# Remodelling a nanobody's contacts with PqqD

The target was pyrroloquinoline quinone biosynthesis protein D (PqqD) from Micromonospora, possibly a single domain of it.

Target sequence: MTPDTVPSLKLDTRWRSFRGKVFIARGDQAFELSEVAAFVYKRIDGNRSIRQIGEELAGEYDIPVDEAVSDIVELLTDLASAGVIDVKSA

Starting nanobody: QVQLVESGGGLVQAGGSLRLSCAASGYTSNILSMGWFRQAPGKEREGVAAMIFEYDEELYADSVKGRFTISRDKGKNTVYLQMDSLKPEDTATYYCAARARYSRHIAKIHWGQGTQVTVSS

Computed backbone of the complex, before any changes:
Amino acid sequence: MTPDTVPSLKLDTRWRSFRGKVFIARGDQAFELSEVAAFVYKRIDGNRSIRQIGEELAGEYDIPVDEAVSDIVELLTDLASAGVIDVKSA
Amino acid sequence: QVQLVESGGGLVQAGGSLRLSCAASGYTSNILSMGWFRQAPGKEREGVAAMIFEYDEELYADSVKGRFTISRDKGKNTVYLQMDSLKPEDTATYYCAARARYSRHIAKIHWGQGTQVTVSS
């Protein structure tokens, strides 16, 4: 997984908000996302690369882009392991 | 992994009371909150009550406020739901849920197997 990777959501993944928190579900598994994770998740569209999402995150939270990209890679690795996203799909 | 075991369900007359218990076992140090959901046949699962462990914050669905009380055993990962003034519409399978840290940005939701509560008129 690199900054040029373009992530996409699996087709059977759903999300919803509850009490200001974002939850995602697939099958019988459900996960709660932090504010940062929700920001990234909502930008997974099969078109934006990790670098592009990282530039948006860096701008929103006023952090260095390379730090934002590193955080996104960590988050997407966890989401891929949980079966929520595909890498290299587009 | 976290495993959740519910107990205390059963059949009760309207106006009666039941006390549900949920014990968490396994990898429990990462549990952030525990709570109760319910699902009646043909309906979606809905939240009933939750305990946020950081400040022992109690949350309730409007439909159960004043009738249900969530509590926990401090130092143990066990929560209880005291259900008073039960109504036939409270009939459902009650599921314990635990929210546990998965990584720094993700918490995982763990579910119990469910316990049946039936309130007869």
């Amino acid at each position: 997984m690199t900054p040029d990777t373009v992530p996409s959501l699996k087709l059977d993944t759903r999300w919803r908000s509850f009490r200001g928190k974002v939850f995602i579900a697939r099958g019988d598994q459900a996960f709660e996302l932090s504010e940062v994770a929700a920001f990234v998740y909502k930008r997974i569209d099969g078109n934006r690369s990790i670098r592009q999402i990282g530039e948006e995150l860096a701008g929103e939270y006023d952090i260095p882009v390379d730090e934002a990209v590193s955080d996104i890679v960590e988050l997407l690795t966890d989401l891929a392991s949980a079966g929520v996203i595909d890498v290299k799909s587009a | 992994q976290v495993q959740l075991v519910e107990s205390g369900g059963g059949l009760v007359q309207a106006g009666g009371s039941l006390r549900l218990s949920c014990a968490a076992s396994g990898y429990t140090s990462n549990i952030l909150s525990m709570g109760w959901f319910r699902q009646a046949p043909g309906k979606e699962r809905e939240g009933v009550a939750a305990m946020i462990f950081e400040y022992d914050e109690e949350l309730y669905a409007d439909s159960v406020k004043g009738r249900f009380t969530i509590s926990r055993d401090k130092g143990k990962n066990t929560v209880y739901l005291q259900m008073d003034s039960l109504k036939p519409e409270d009939t459902a399978t009650y599921y314990c849920a635990a929210r546990a840290r998965y990584s720094r940005h993700i918490a995982k939701i763990h579910w119990g197997q469910g316990t049946q509560v039936t309130v007869s008129s």

The target site combined a strand surface, including Phe23 and Ala30 to Leu33, with loop residue Ser34 and helical residues such as Leu75, Leu79 and the acidic Asp71, Glu74 and Asp78. The nanobody reached it through CDR3, between Arg99 and Ile109 (numbered sequentially, not by an antibody scheme). All structures were predicted, and each effect came from comparing modelled interfaces rather than from measurement.

Replacements were always in the nanobody, and each mutant was built on and compared with the current lead, initially the starting design.

## 1. R99H

Nanobody Arg99 formed a salt bridge with target Glu32. Histidine underperformed badly in silico, leaving no reliable binding mode. Shorter and mostly neutral, it probably could not sustain that charge pair.

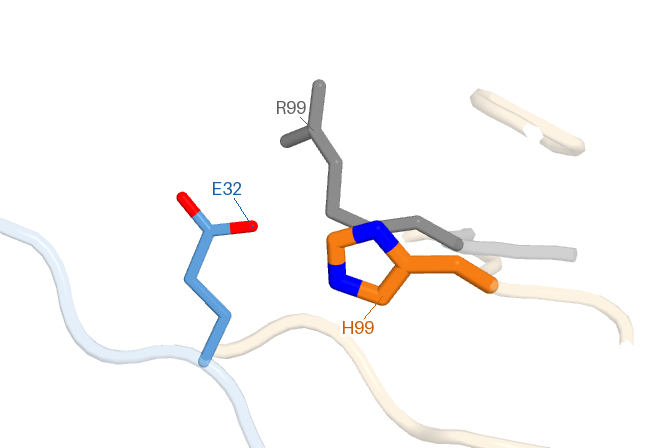
R99H beside Glu32, with the old side chain gray, the new one orange and target residues blue. These views use one predicted model apiece and draw its polar contacts as dashes; the text goes by what most predictions agree on, which may be fewer bonds.

## 2. I106K

Ile106 nestled among the target's Phe31, Leu75, Asp78 and Leu79. With lysine, predicted binding was far weaker and the nanobody's placement uncertain. Burying a charge in this largely hydrophobic pocket was probably costly.

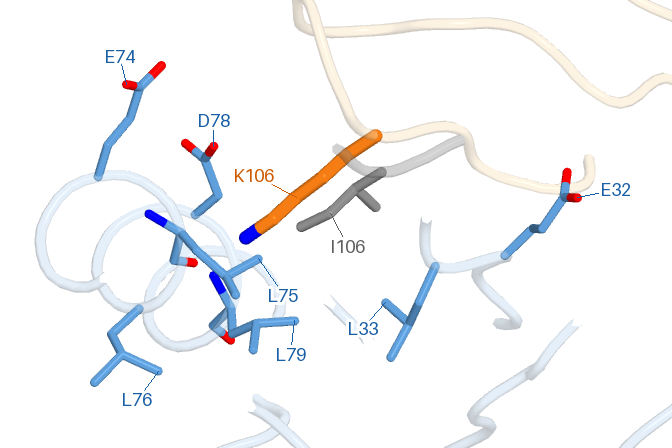
I106K overlaid on the earlier pose, near target Leu75, Asp78 and Leu79.

## 3. I106R + K108R

Arginine replaced both the pocket residue Ile106 and Lys108, which lay against target Phe31. The mutant fell far behind in silico, with no dependable pose. Charge in the pocket was again a suspect, although the effects could not be separated.

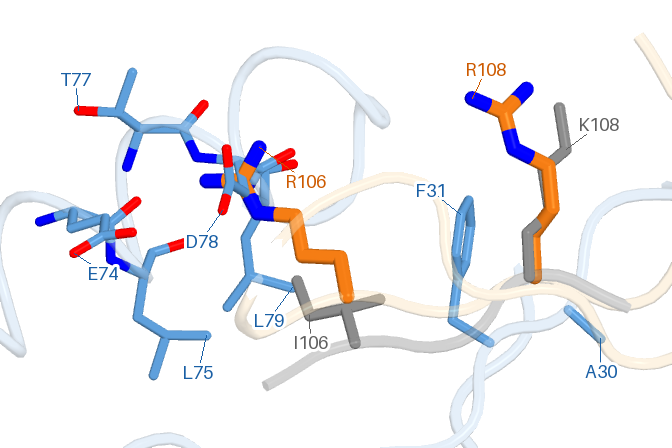
I106R + K108R overlaid on the earlier pose, near target Phe31, Leu75 and Leu79.

## 4. S103E + I106Y

Ser103 hydrogen-bonded to target Asp78, which also bordered Ile106. This pair was predicted to bind much more weakly and could not be docked convincingly. Glutamate may have repelled Asp78, and tyrosine may have overfilled the pocket.

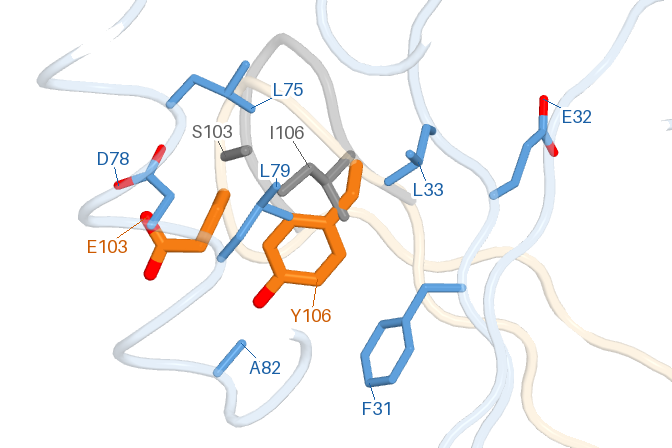
S103E + I106Y with target Phe31, Leu75, Asp78 and Leu79.

## 5. R104Y + I106F

Arg104 made salt bridges to target Asp71 and Glu74, while Ile106 filled the pocket. The two aromatics underperformed severely in silico, and the arrangement became unclear. Lost charge pairing, a ring too bulky for the pocket, or both could have been responsible.

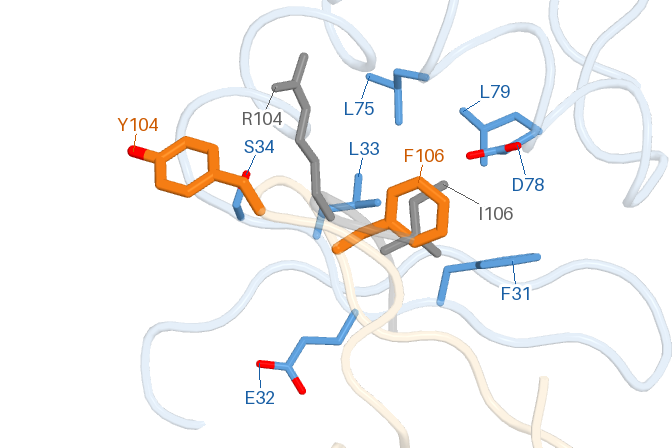
R104Y + I106F with target Phe31, Leu75, Asp78 and Leu79.

## 6. L59W + Y102S

Nanobody Leu59, in CDR2, had no consistent target contact, whereas Tyr102 rested on target Asp78. Predicted binding weakened sharply, and no trustworthy complex emerged. Losing the ring was the more direct explanation, but an indirect effect of tryptophan remained possible.

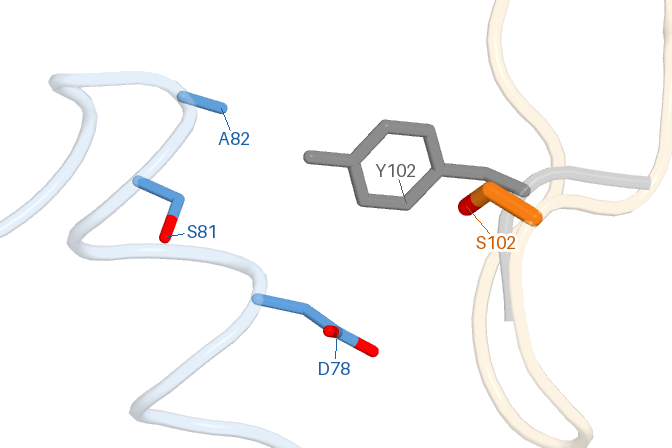
Y102S near target Asp78, Ser81 and Ala82.

## 7. H105F + I109N

His105 hydrogen-bonded to target Ser34 and touched Val36 and Ala37. Ile109 covered target Phe23, Ala30 and Phe31, with a backbone bond to Ala30. The mutant greatly underperformed in silico and lacked a settled pose. Phenylalanine offered no side-chain hydrogen bond, and asparagine probably suited the nonpolar patch poorly.

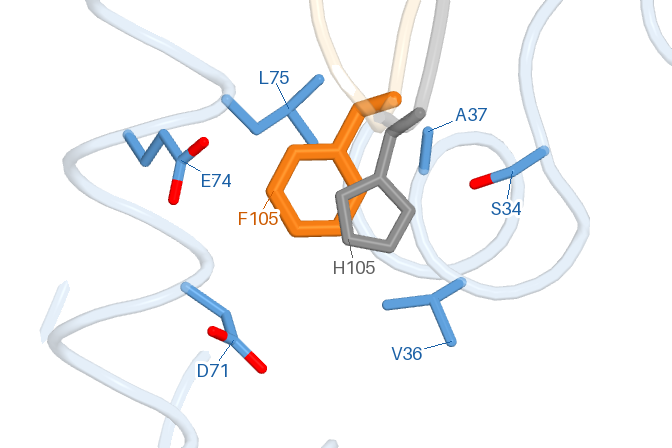
H105F near target Ser34, Val36 and Ala37.

## 8. K108R + I109L

Lys108 and Ile109 shared target Phe31, with Ile109 also reaching Phe23 and Ala30. The mutant was predicted to bind more weakly. Arg108 still met Phe31, while Leu109 lost that contact but kept the others. Thinner coverage of the ring may have contributed.

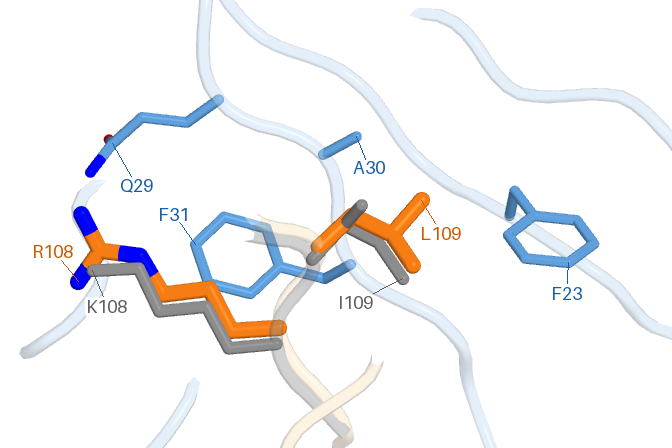
K108R + I109L with target Phe23, Ala30 and Phe31.

## 9. K108Q + I109L

The same two residues over target Phe31 now became glutamine and leucine. This mutant outperformed the starting design in silico and became the current lead. Both new residues touched Phe31, and Leu109 kept Ala30 but left Phe23. Tyr102 also gained target Phe31, and Ile106 gained Leu33.

Only position 108 differed from the previous mutant, so glutamine was preferred to arginine there, perhaps because a smaller, neutral side chain let the loop settle better.

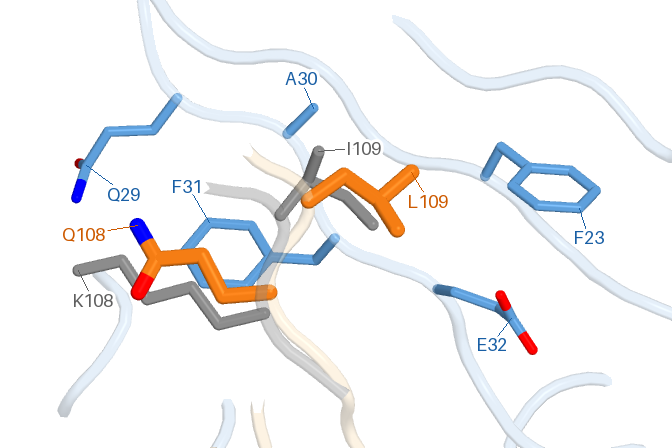
K108Q + I109L with target Phe23, Ala30 and Phe31.

## 10. R104L + L109V

Arg104 paired with target Asp71 and Glu74, and Leu109 contacted Ala30 and Phe31. Predicted binding weakened. Leu104 found no lasting partner and Val109 retained only Ala30. Extra contact between Arg99 and target Glu32 apparently did not compensate.

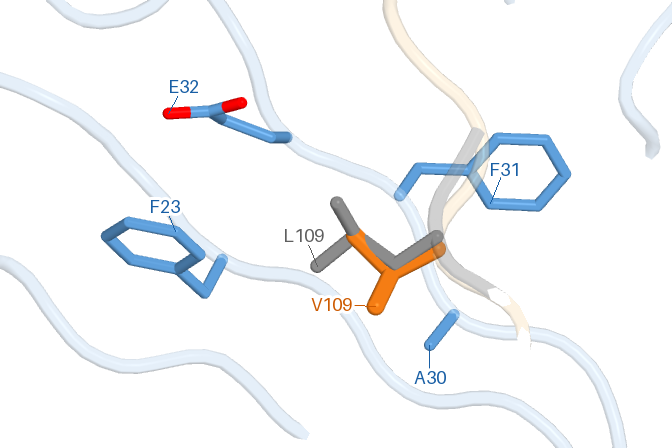
L109V with target Phe23, Ala30 and Phe31.

## 11. S103D

Ser103 still hydrogen-bonded to target Asp78. Aspartate alone underperformed drastically in silico, with no credible pose. Repulsion between neighbouring carboxylates was the likely cause, consistent with the earlier glutamate mutant.

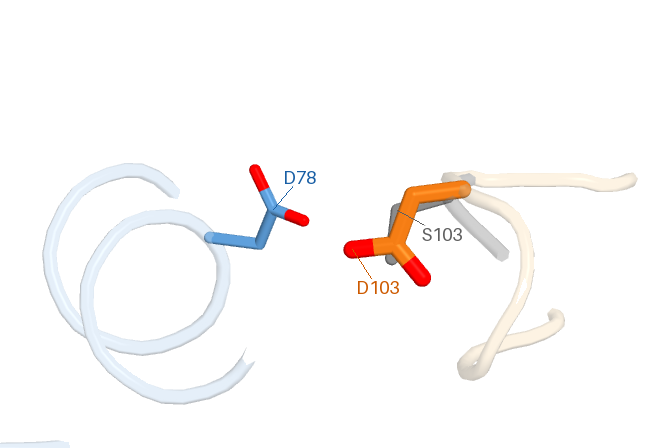
S103D beside target Asp78.

## 12. A107I

Ala107 held target Glu32 only through a backbone hydrogen bond. The isoleucine mutant was predicted to bind more tightly and became the current lead. Ile107 kept the bond and added side-chain contact with Glu32, although Ile106 lost target Leu33. The extra surface probably helped, as might the preference of beta-branched residues for an extended backbone.

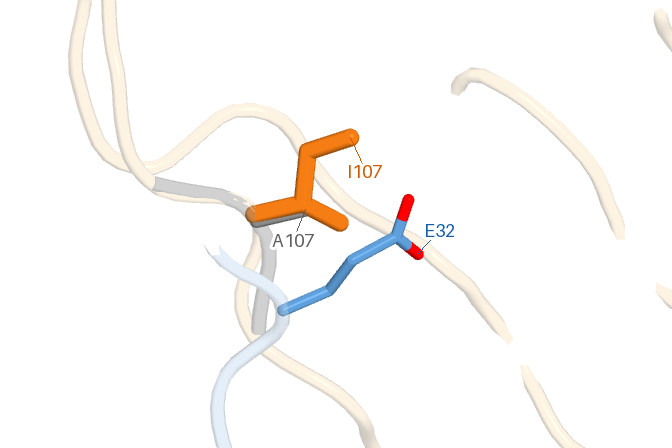
A107I beside target Glu32.

## 13. I106V

Ile106 contacted target Phe31, Leu75, Asp78 and Leu79. Valine performed about equally in silico and was not adopted. It touched Phe31 and Leu33 but no longer reached the helix, suggesting that a compact, branched hydrophobe could suffice without filling the pocket.

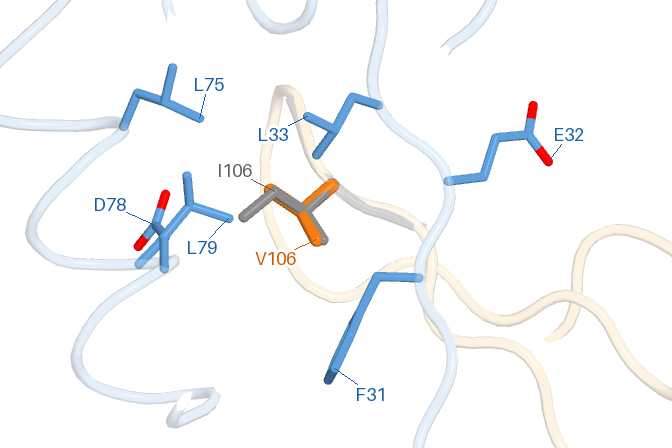
I106V with target Phe31, Leu33, Leu75 and Leu79.

## 14. S103K + I107Y

Ser103 bonded to target Asp78, and Ile107 lay along Glu32. The mutant underperformed the current lead in silico. Lys103 touched Asp78 without a hydrogen bond or salt bridge, while Tyr107 preserved the Glu32 contacts. Tyr102 lost target Asp78 and His105 lost Val36, but Ile106 gained Leu33 and Leu109 gained Glu32. These mixed shifts gave no clear explanation.

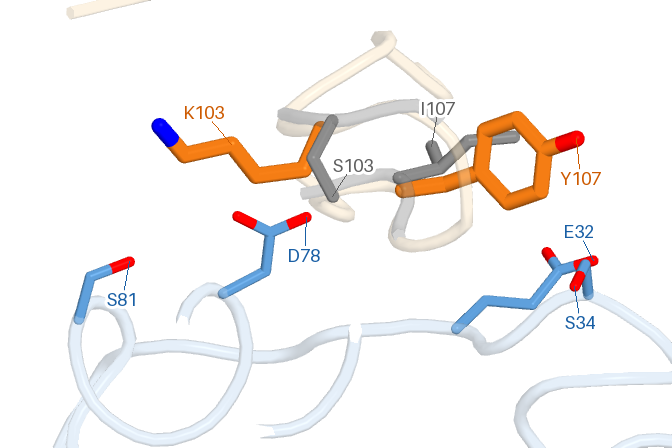
S103K + I107Y with target Glu32 and Asp78.

## 15. I107R + Q108M

Ile107 and Gln108 sat against target Glu32 and Phe31, respectively. Predicted binding was far weaker. Both contacts survived, and Met108 even added target Gln29, so the contacts did not explain the drop. Arg107 made no salt bridge despite its acidic neighbour.

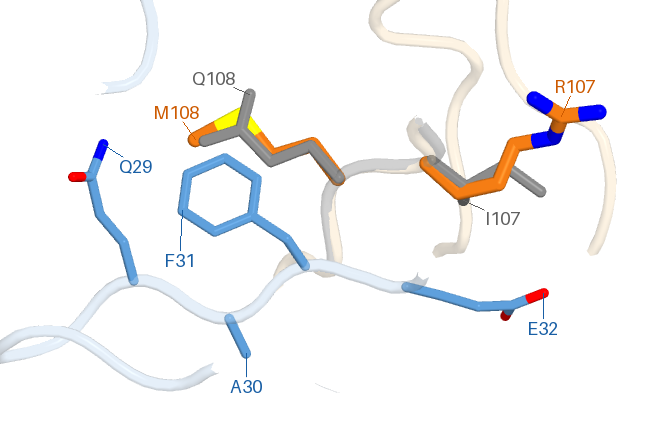
I107R + Q108M with target Gln29, Phe31 and Glu32.

## 16. Y102D

In the current lead, Tyr102 touched target Asp78 and Ala82 and hydrogen-bonded to the Ala82 backbone. Aspartate underperformed heavily in silico, leaving the pose unresolved. Like serine earlier, it probably lacked the ring's reach and surface, and it also brought negative charge near Asp78.

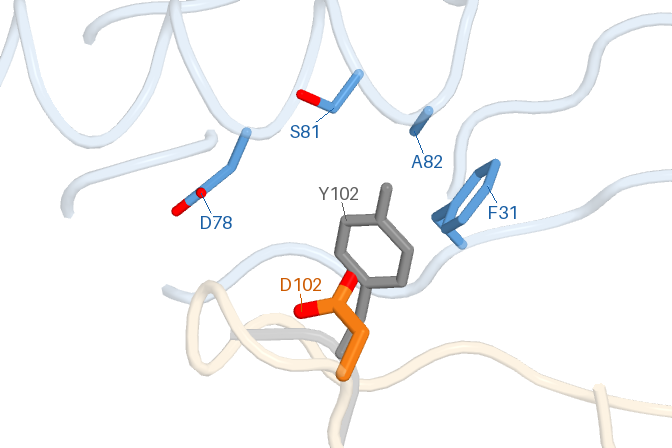
Y102D overlaid on the earlier pose, near target Asp78, Ser81 and Ala82.

## 17. R104H + I106S

Arg104 bridged target Asp71 and Glu74, and Ile106 occupied the hydrophobic pocket. The mutant was predicted to bind much more weakly, with no well-defined complex. It plausibly gave up both charge pairing and nonpolar burial, in unknown proportions.

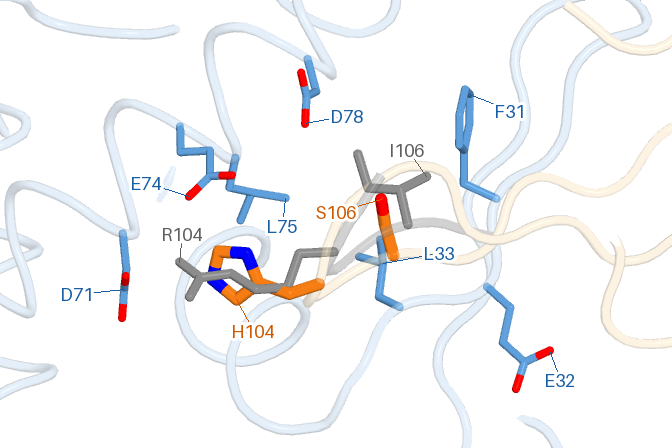
R104H + I106S with target Phe31, Asp71, Glu74 and Leu75.

## 18. S103A + L109I

Ser103 hydrogen-bonded to target Asp78, while Leu109 in this lead covered Phe23, Ala30 and Phe31. The mutant outperformed in silico and became the current lead. Ala103 still touched Asp78, and the restored Ile109 kept Phe23 and Ala30. Tyr102 gained a hydrogen bond to the target's Ser81 backbone and Ile106 regained Leu33, while Tyr102 lost Asp78 and His105 lost Val36.

The serine hydrogen bond was evidently dispensable here. A small shift of the loop may have helped, but neither replacement could be credited alone.

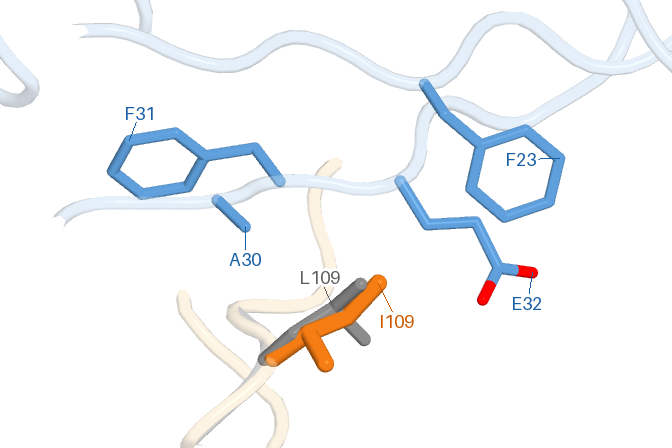
L109I with target Phe23, Ala30 and Phe31.

## 19. H105L + I107S

His105 hydrogen-bonded to target Ser34 and touched Ala37, and Ile107 leaned on Glu32. Predicted binding fell steeply. Both positions kept their backbone bonds, but Leu105 turned to target Leu75 and Ser107 lost side-chain contact with Glu32. Tyr102 also lost its Ser81 bond. These losses probably outweighed any relief from Arg99 no longer lying near the target's like-charged Lys21.

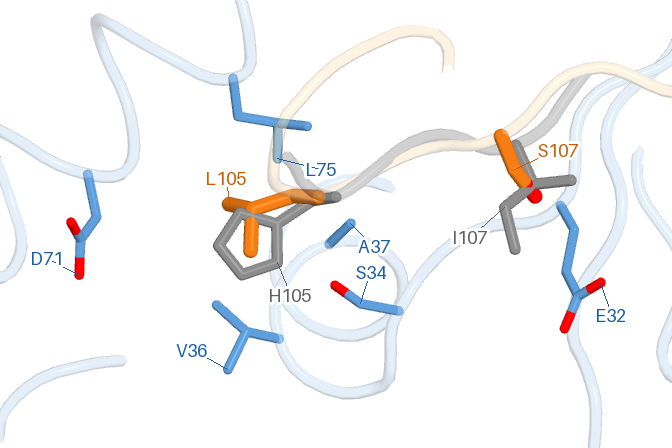
H105L + I107S with target Glu32, Ser34, Ala37 and Leu75.

## What the predictions favored

The best design was mutant 18, carrying S103A + A107I + K108Q, with position 109 back at isoleucine. It far outperformed the starting nanobody in silico, and its interface was modelled with confidence.

Final nanobody: QVQLVESGGGLVQAGGSLRLSCAASGYTSNILSMGWFRQAPGKEREGVAAMIFEYDEELYADSVKGRFTISRDKGKNTVYLQMDSLKPEDTATYYCAARARYARHIIQIHWGQGTQVTVSS

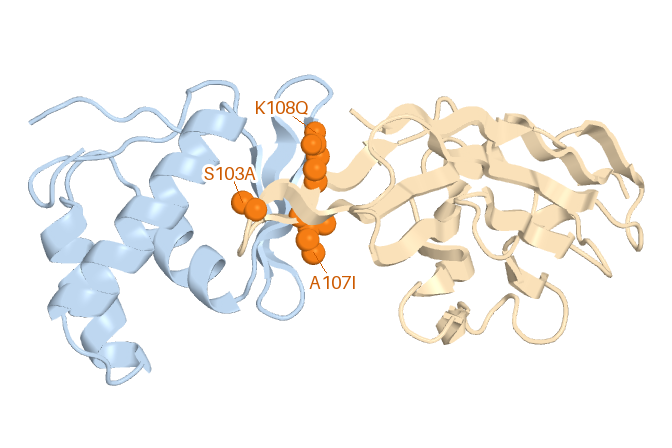
The final complex, with the target pale blue, the nanobody pale orange and side chains that differ from the start as orange spheres.

The predictions favored a CDR3 running along the target's strand, with backbone bonds from positions 105, 107 and 109 to target Ser34, Glu32 and Ala30. Its central anchor was isoleucine or valine at 106, beside target Phe31. Isoleucine at 107, neutral glutamine at 108 and isoleucine or leucine at 109 covered the strand.

Around this core, the models favored Arg99 opposite target Glu32, Arg104 opposite Asp71 and Glu74, His105 at Ser34, Tyr102 near Ala82, and a small neutral residue at 103. The evidence for 104 and 105 came only from paired replacements.

The clearest things to avoid were acids at 102 or 103, near target Asp78, lysine at 106 and histidine at 99. Mutants with arginine, serine or an aromatic at 106 also fared badly in silico, though each carried a second replacement.